# Side-chain changes in a minibinder against a mycobacterial DUF1842 protein

The target was a DUF1842 domain-containing protein from Mycobacterium.

Target sequence: MASTPTRAINLAQHLVAVRLAIPDARGRIKRGQLDCIVPIQPTPASQTYSARMQYTHWTPPHVHIVEPTLALHPGATHLPHVYSGNELCLYFPGEWQHGMLLATTIVPWTAEWLLHYEIWLATGEWTGGGYHPTRADRASRFG

Starting binder: MMSREEMIERASELFLVLLKYPAGDVDDVDLGSPESVKELTEQLGDLSNFSEDDLRRLARQIAEELVDEFFRQLQAAARRAA

Predicted structure:
């Protein structure tokens, strides 16, 4: 649910907070959209992934992994725990609320998703807790 | 993770850049776009008469508030996970 910004976190503050958490992150604000590339290494043994995070005051945050192209477990035909277009499924509908910092939620949640992805890549089993996207999730960008 | 003081200093420098160089005069980060500056300044009002010292103080105030909010949200997340 979108809220009226009063003392709310504006997009510039979100970007600065992301850069405090991940100094090498880069981003811009254009036409009311924050769009940033955030390098994330989920474990010390992991490669570094480039996550693209997009956010507006009217929509919940959306995340895609833009580098590397994510490999699939042998025999799999698609990634687990994604919405259409391979948007990461990081939270339940309504779980992210405007007023939360991307830096304290979406950034660590993306790292957690990548950890589970690496386990799934090796084993074929998704070990993440919580929500598996359903058919209804494909119909709603807010949920 | 950086200490609170280090985070405030870094955030202060980033906000100062946004307040001083609005039209994208910043080479190092894409924080200086006109829309980034507009987003920051809409809540702050007209800054055209601020001295450099005033802008530095404002940037630090904004940074302190953001860093304190950052830590508040980390603490809330930790309580929820427990």
């Amino acid at each position: 649910m979108a809220s009226t910004p009063t003392r709310a976190i504006n997009l510039a503050q979100h970007l600065v907070a992301v850069r405090l958490a991940i100094p090498d992150a880069r981003g811009r604000i254009k036409r009311g959209q924050l769009d940033c590339i955030v390098p994330i290494q989920p474990t010390p043994a992991s490669q570094t992934y480039s996550a693209r995070m997009q956010y507006t005051h009217w929509t919940p945050p959306h995340v895609h992994i833009v580098e590397p192209t994510l490999a699939l477990h042998p025999g799999a035909t698609h990634l687990p725990h994604v919405y259409s277009g391979n948007e990461l499924c990081l939270y339940f509908p309504g779980e992210w609320q405007h007023g939360m910092l991307l830096a304290t939620t979406i950034v660590p949640w993306t790292a957690e998703w990548l950890l589970h992805y690496e386990i799934w890549l090796a084993t074929g089993e998704w070990t993440g807790g919580g929500y598996h996207p359903t058919r209804a999730d494909r119909a709603s960008r807010f949920g | 993770m950086m200490s609170r003081e280090e985070m405030i200093e870094r955030a202060s420098e980033l906000f100062l850049v946004l307040l001083k160089y609005p039209a994208g005069d910043v080479d190092d980060v894409d924080l200086g776009s006109p829309e980034s500056v507009k987003e920051l300044t809409e809540q702050l009002g007209d800054l055209s008469n601020f001295s450099e010292d005033d802008l530095r103080r404002l940037a630090r105030q904004i940074a302190e508030e953001l860093v304190d909010e950052f830590f508040r949200q980390l603490q809330a997340a930790a309580r929820r996970a427990a």

All structures and outcomes below are unverified computational predictions, not measurements.

## Step 1: Met7Ile and Phe15Tyr

These helix 1 changes seemed to hurt predicted binding greatly relative to the incumbent, the best design so far. Ile7 still packed against target Leu20, whereas Tyr15 kept target Val16 but lost Gln13. The added hydroxyl may have fitted poorly, though neither change was tested alone. The starting binder remained the incumbent.

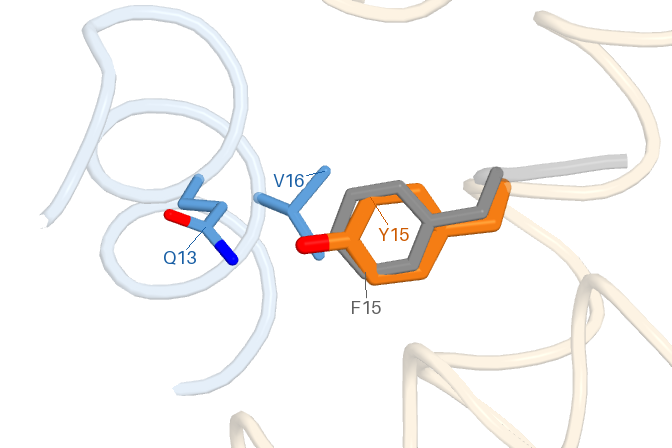
Phe15Tyr beside target Gln13 and Val16, with the old side chain gray, the new one orange and target residues blue. Dashes in these pictures mark polar contacts in a single prediction; some don't hold up in repeat predictions, and the text doesn't count them.

## Step 2: Met2Gln and Phe70Tyr

Were the binder to adopt these changes, little difference in binding would be expected. Gln2, near the N-terminus, lost methionine's contact with target Leu20, which thus appeared dispensable. In helix 3, Tyr70 preserved the ring's packing against target Ala21, Leu101, Ala103 and Thr104. Neither change was kept.

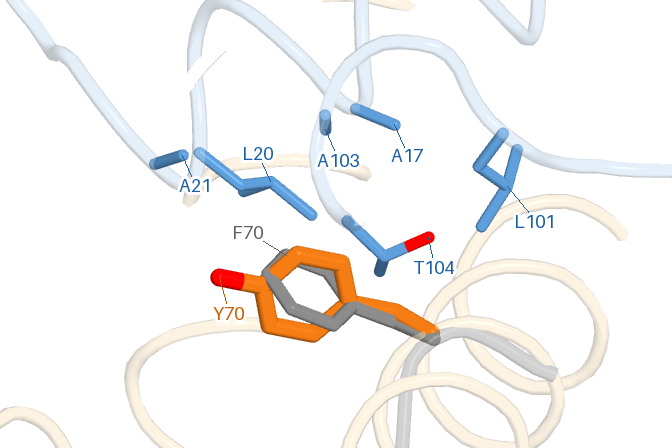
Phe70Tyr among target Ala21, Leu101, Ala103 and Thr104.

## Step 3: Asp30Thr and Phe70Tyr

Modelled binding after these changes remained comparable. Loop residue Thr30 gave up aspartate's contact with target Gly27. Tyr70 lost target Ala21 but held its other partners, again suggesting that either aromatic ring suited this largely nonpolar patch. The incumbent stood.

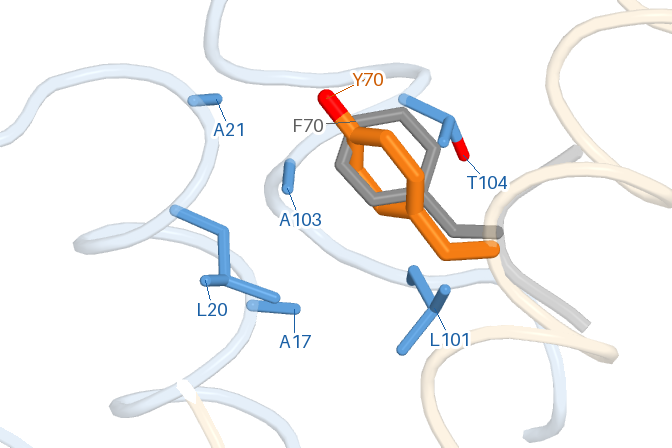
Phe70Tyr with target Ala17, Leu20, Ala21, Leu101, Ala103 and Thr104.

## Step 4: Glu35Pro and Leu66Lys

This pair sharply weakened predicted binding and was discarded. The variant could not be placed reliably on the target. In the incumbent, Glu35 in helix 2 hydrogen-bonded to the target backbone at Lys30, Arg31 and Gly32, while Leu66 in helix 3 packed against target Gln13, Val16 and Ala17. Proline lacks a polar side chain, and lysine would bring charge into a mostly hydrophobic contact; either could have been responsible.

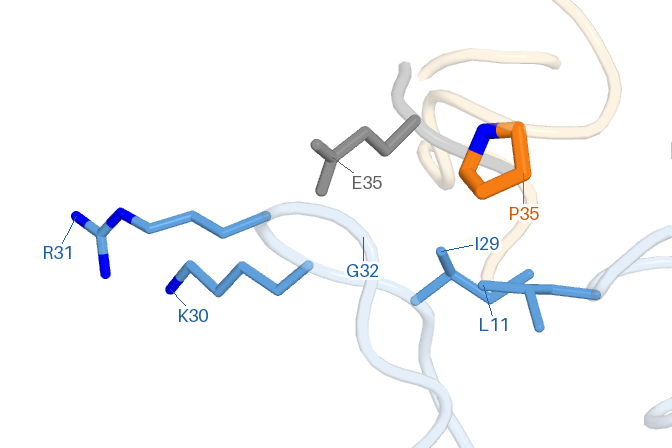
Glu35Pro, overlaid on the incumbent's pose, near target Ile29, Lys30, Arg31 and Gly32.

## Step 5: Leu14Met and Ala82Gln

This variant was predicted to bind better and became the incumbent. In helix 1, Leu14 had packed only against target Val16; the longer, flexible Met14 also reached Arg19 and Leu20. Binder Arg10 lost its packing on target Leu20 but also its proximity to the like-charged Arg19. The C-terminal residue made no lasting contact before or after, so methionine was the likelier contributor.

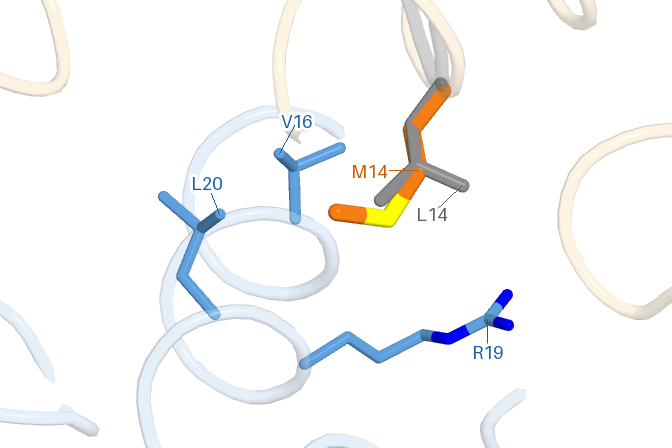
Leu14Met against target Val16, Arg19 and Leu20.

## Step 6: Arg10Tyr and Phe15Asn

This set underperformed the incumbent in predicted binding and was dropped. Tyr10, replacing a barely engaged arginine, hydrogen-bonded to target Arg19 and packed against Arg19 and Leu20, while binder Met14 lost that leucine. Asn15 exchanged phenylalanine's packing on target Gln13 and Val16 for a hydrogen bond to Gln13. The new bonds apparently did not repay the lost nonpolar packing.

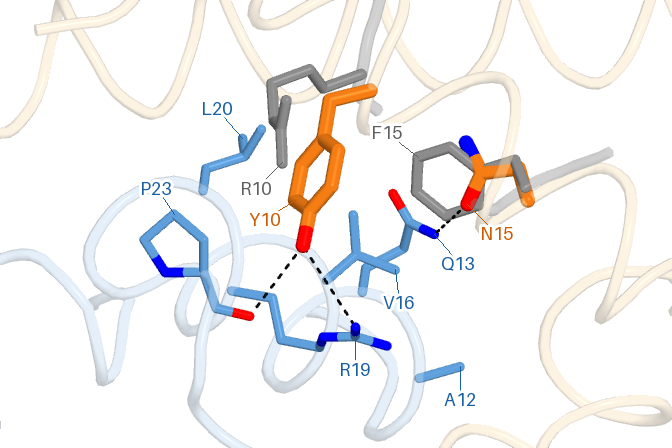
Arg10Tyr and Phe15Asn near target Gln13, Val16, Arg19 and Leu20.

## Step 7: Arg72Glu and Gln73Thr

These helix 3 changes appeared very harmful to modelled binding and were rejected. Binder position 72 had no stable contact in either form. Gln73 had hydrogen-bonded to target Thr104 and the backbone of Gly99 and Leu101. Thr73 kept the Thr104 bond and Leu101 packing but lost both backbone bonds and its packing on Met100 and Thr104, probably because it was too short.

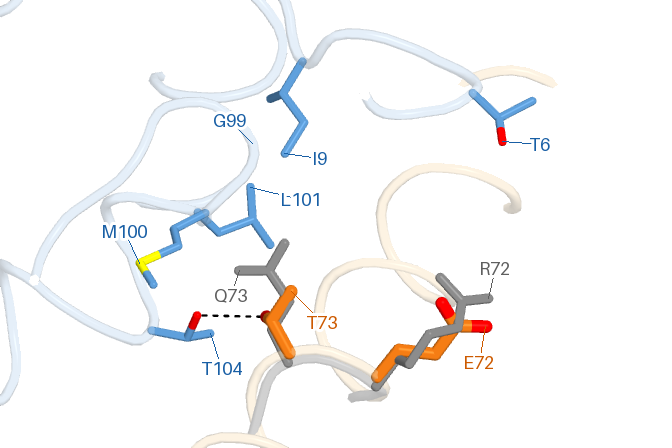
Gln73Thr and Arg72Glu with target Gly99, Met100, Leu101 and Thr104.

## Step 8: Met2Gln and Val67Lys

Adopting this pair would be expected to cause a large loss of binding, and the incumbent stood. No dependable binding arrangement emerged. Since Met2Gln had been tolerated in step 2, suspicion fell on Lys67. The helix 3 valine only grazed target Leu20, so lost contact explained little; the charge may instead have disturbed the binder's own packing.

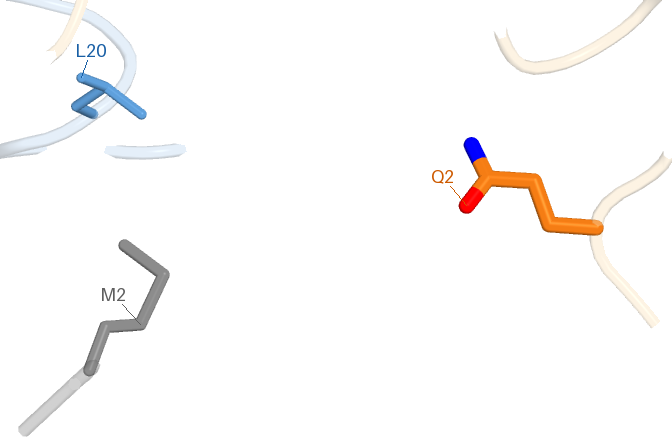
Met2Gln, overlaid on the incumbent's pose, beside target Leu20.

## Step 9: Glu35Asp and Ala77Gln

Predicted binding improved after these changes, and both were carried forward. The shorter Asp35 retained packing against target Ile29 and Lys30 and the backbone hydrogen bond to Arg31, but lost the one to Lys30. In helix 3, Gln77 brushed target Thr104, Thr105 and Trp109, where alanine had brushed only Thr104. These contacts did not clearly explain the gain.

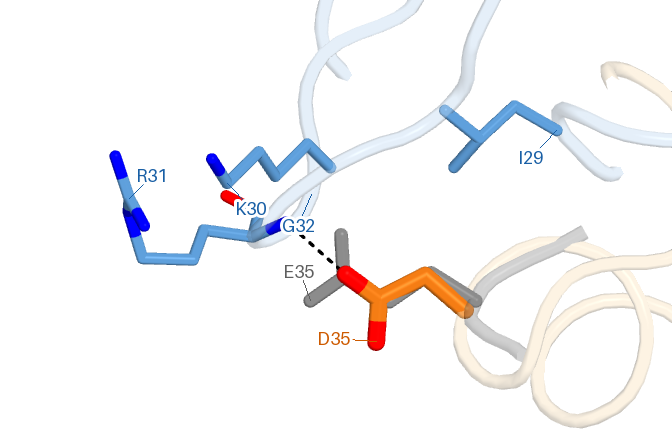
Glu35Asp beside target Ile29, Lys30, Arg31 and Gly32.

## Step 10: Ser36Val and Leu74Met

This pair weakened modelled binding and was not kept. Val36 in helix 2 packed against target Ile29, which serine had scarcely reached, and Met74 in helix 3 preserved leucine's contact with target Thr104. However, binder Asp35 lost target Lys30, and binder Gln43 lost its hydrogen bond to target Asn10, although the backbone of binder Glu39 gained one. The branched valine may have nudged helix 2, but the cause remained unclear.

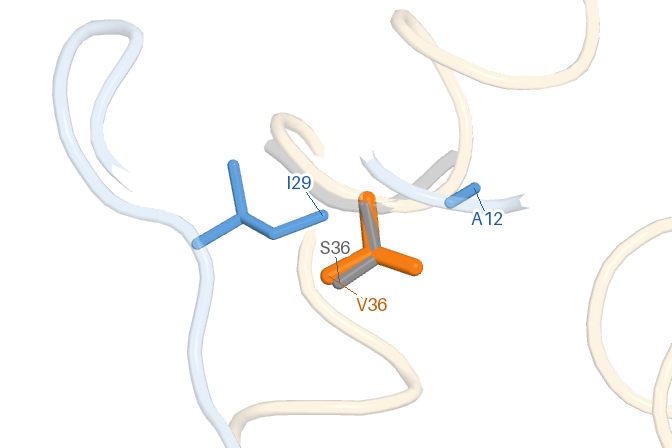
Ser36Val beside target Ala12 and Ile29.

## Step 11: Gly32Asp and Gln43Asp

This variant was predicted to bind worse and was set aside. In helix 2, the shorter Asp43 lost glutamine's hydrogen bond to target Asn10. Loop position 32 made no stable contact either way, yet binder Asp28 lost its salt bridge to target Arg19, and binder Asp35 its packing on target Ile29 and Lys30. The loop may have needed glycine's flexibility.

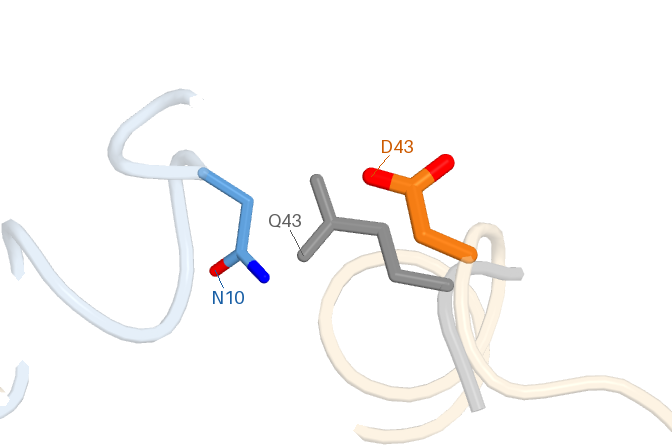
Gln43Asp beside target Asn10.

## Step 12: Gln77Asn and Arg80Leu

This set roughly matched the incumbent in predicted binding and did not replace it. Asn77 gained a hydrogen bond to the backbone of target Thr104, while Leu80 lost arginine's faint contacts with target Glu95, Trp109 and His132. The end of helix 3 seemed tolerant, unless the effects cancelled.

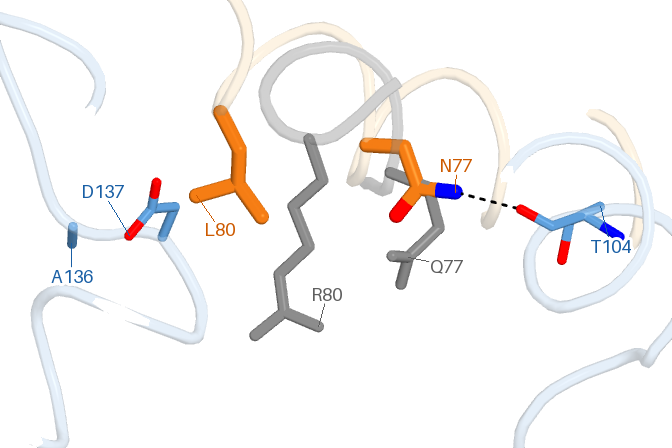
Arg80Leu and Gln77Asn near target Thr104, Ala136 and Asp137, with the incumbent overlaid on the new pose.

## Step 13: Glu69Ile and Arg72Pro

These changes seemed to hurt predicted binding severely and were rejected. Both original residues had been marginal to the interface. Ile69 packed against target Pro5 and Pro72 made no lasting contact, but the binder shifted, losing Asp28's salt bridge to target Arg19, Leu31's packing on target Leu15 and Glu39's bond to the target Leu11 backbone. Proline plausibly distorted helix 3.

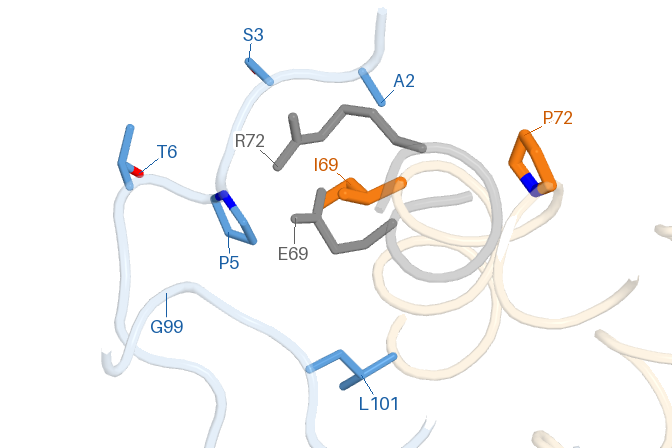
Glu69Ile and Arg72Pro near target Pro5, Thr6, Gly99 and Leu101.

## Step 14: Leu66Lys and Glu69Asp

Were the binder to take on this pair, a large loss of binding would be expected, so it was discarded. As in step 4, the placement on the target was unreliable. Glu69 had made only glancing contacts, and the shared Leu66Lys change suggested that the surface at target Val16 and Ala17 disfavored a charged partner.

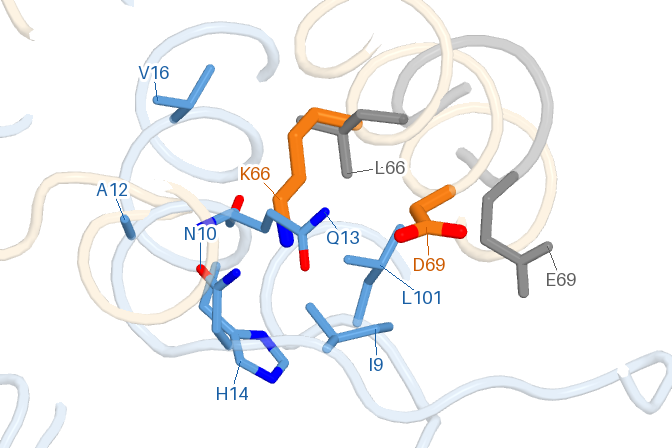
Leu66Lys and Glu69Asp, overlaid on the incumbent's pose, near target Gln13, Val16 and Leu101.

## Step 15: Phe15Tyr and Leu31Lys

Modelled binding deteriorated after these changes, and neither was kept. Tyr15 again retained target Val16 but lost Gln13. Loop residue Leu31 had packed against target Leu15 and Arg19; Lys31 held neither, perhaps because its charge suited neither a leucine nor an arginine.

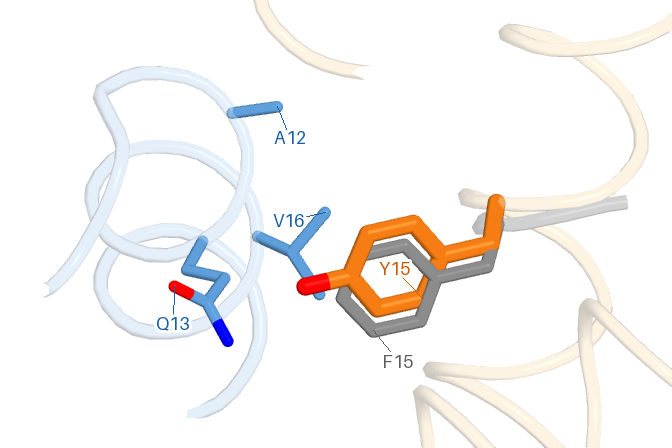
Phe15Tyr near target Ala12, Gln13 and Val16.

## Step 16: Leu31Ile and Glu39Leu

This pair weakened predicted binding and was dropped. Ile31 kept target Leu15 but lost Arg19, and binder Asp28's salt bridge to that arginine disappeared. In helix 2, Leu39 still packed against target Leu11 but lost Ile29 and could not reproduce glutamate's hydrogen bonds to His57 and the Leu11 backbone. Hydrophobic bulk appeared insufficient there.

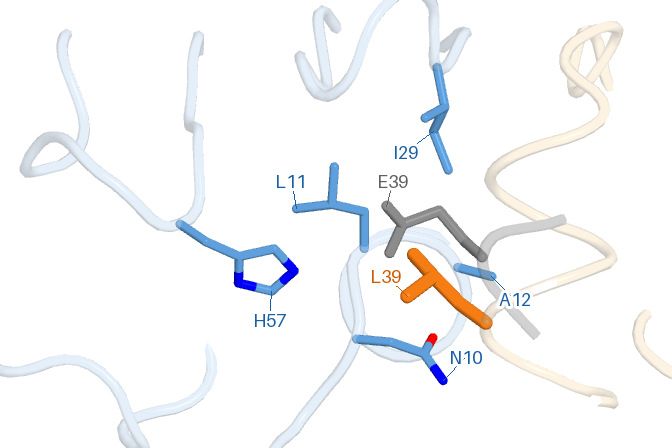
Glu39Leu among target Leu11, Ile29 and His57.

## Final design and target preferences

The best design came from step 9 and carried Leu14Met, Glu35Asp, Ala77Gln and Ala82Gln. It was predicted to bind better than the starting binder, with a confidently modelled interface.

Final binder: MMSREEMIERASEMFLVLLKYPAGDVDDVDLGSPDSVKELTEQLGDLSNFSEDDLRRLARQIAEELVDEFFRQLQAQARRAQ

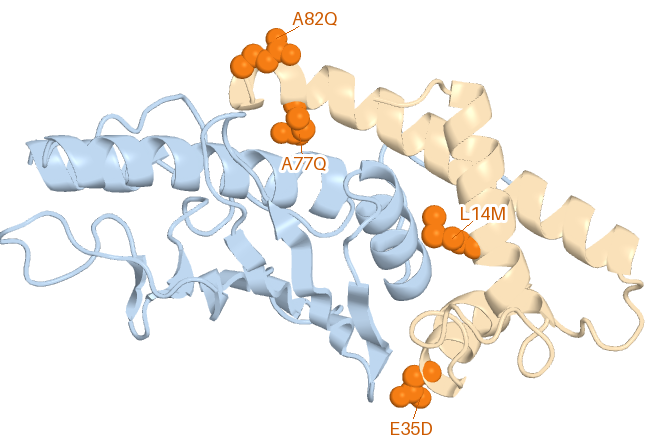
The final complex, with the target pale blue, the binder pale orange and side chains differing from the start as orange spheres.

Because changes came in pairs, individual preferences remained inferences. The predictions favored nonpolar coverage of the target helix from Gln13 to Leu20, supplied by binder Met7, Ala11, Met14, Phe15, Leu31 and Leu66, with phenylalanine or tyrosine at binder position 70 against target Leu101, Ala103 and Thr104.

Around this patch, they favored polar side chains of suitable reach: binder Gln73 for the target backbone at Gly99 and Leu101, Glu39 for target His57 and the Leu11 backbone, and Asp35 for the target Arg31 backbone. Binder Asp28 and Glu65 formed salt bridges with target Arg19 and Arg7, respectively.

The predictions disfavored variants carrying lysine at binder positions 31, 66 or 67, proline at helical positions 35 or 72, tyrosine or asparagine at 15, leucine at 39, threonine at 73, or aspartate at 32 and 43.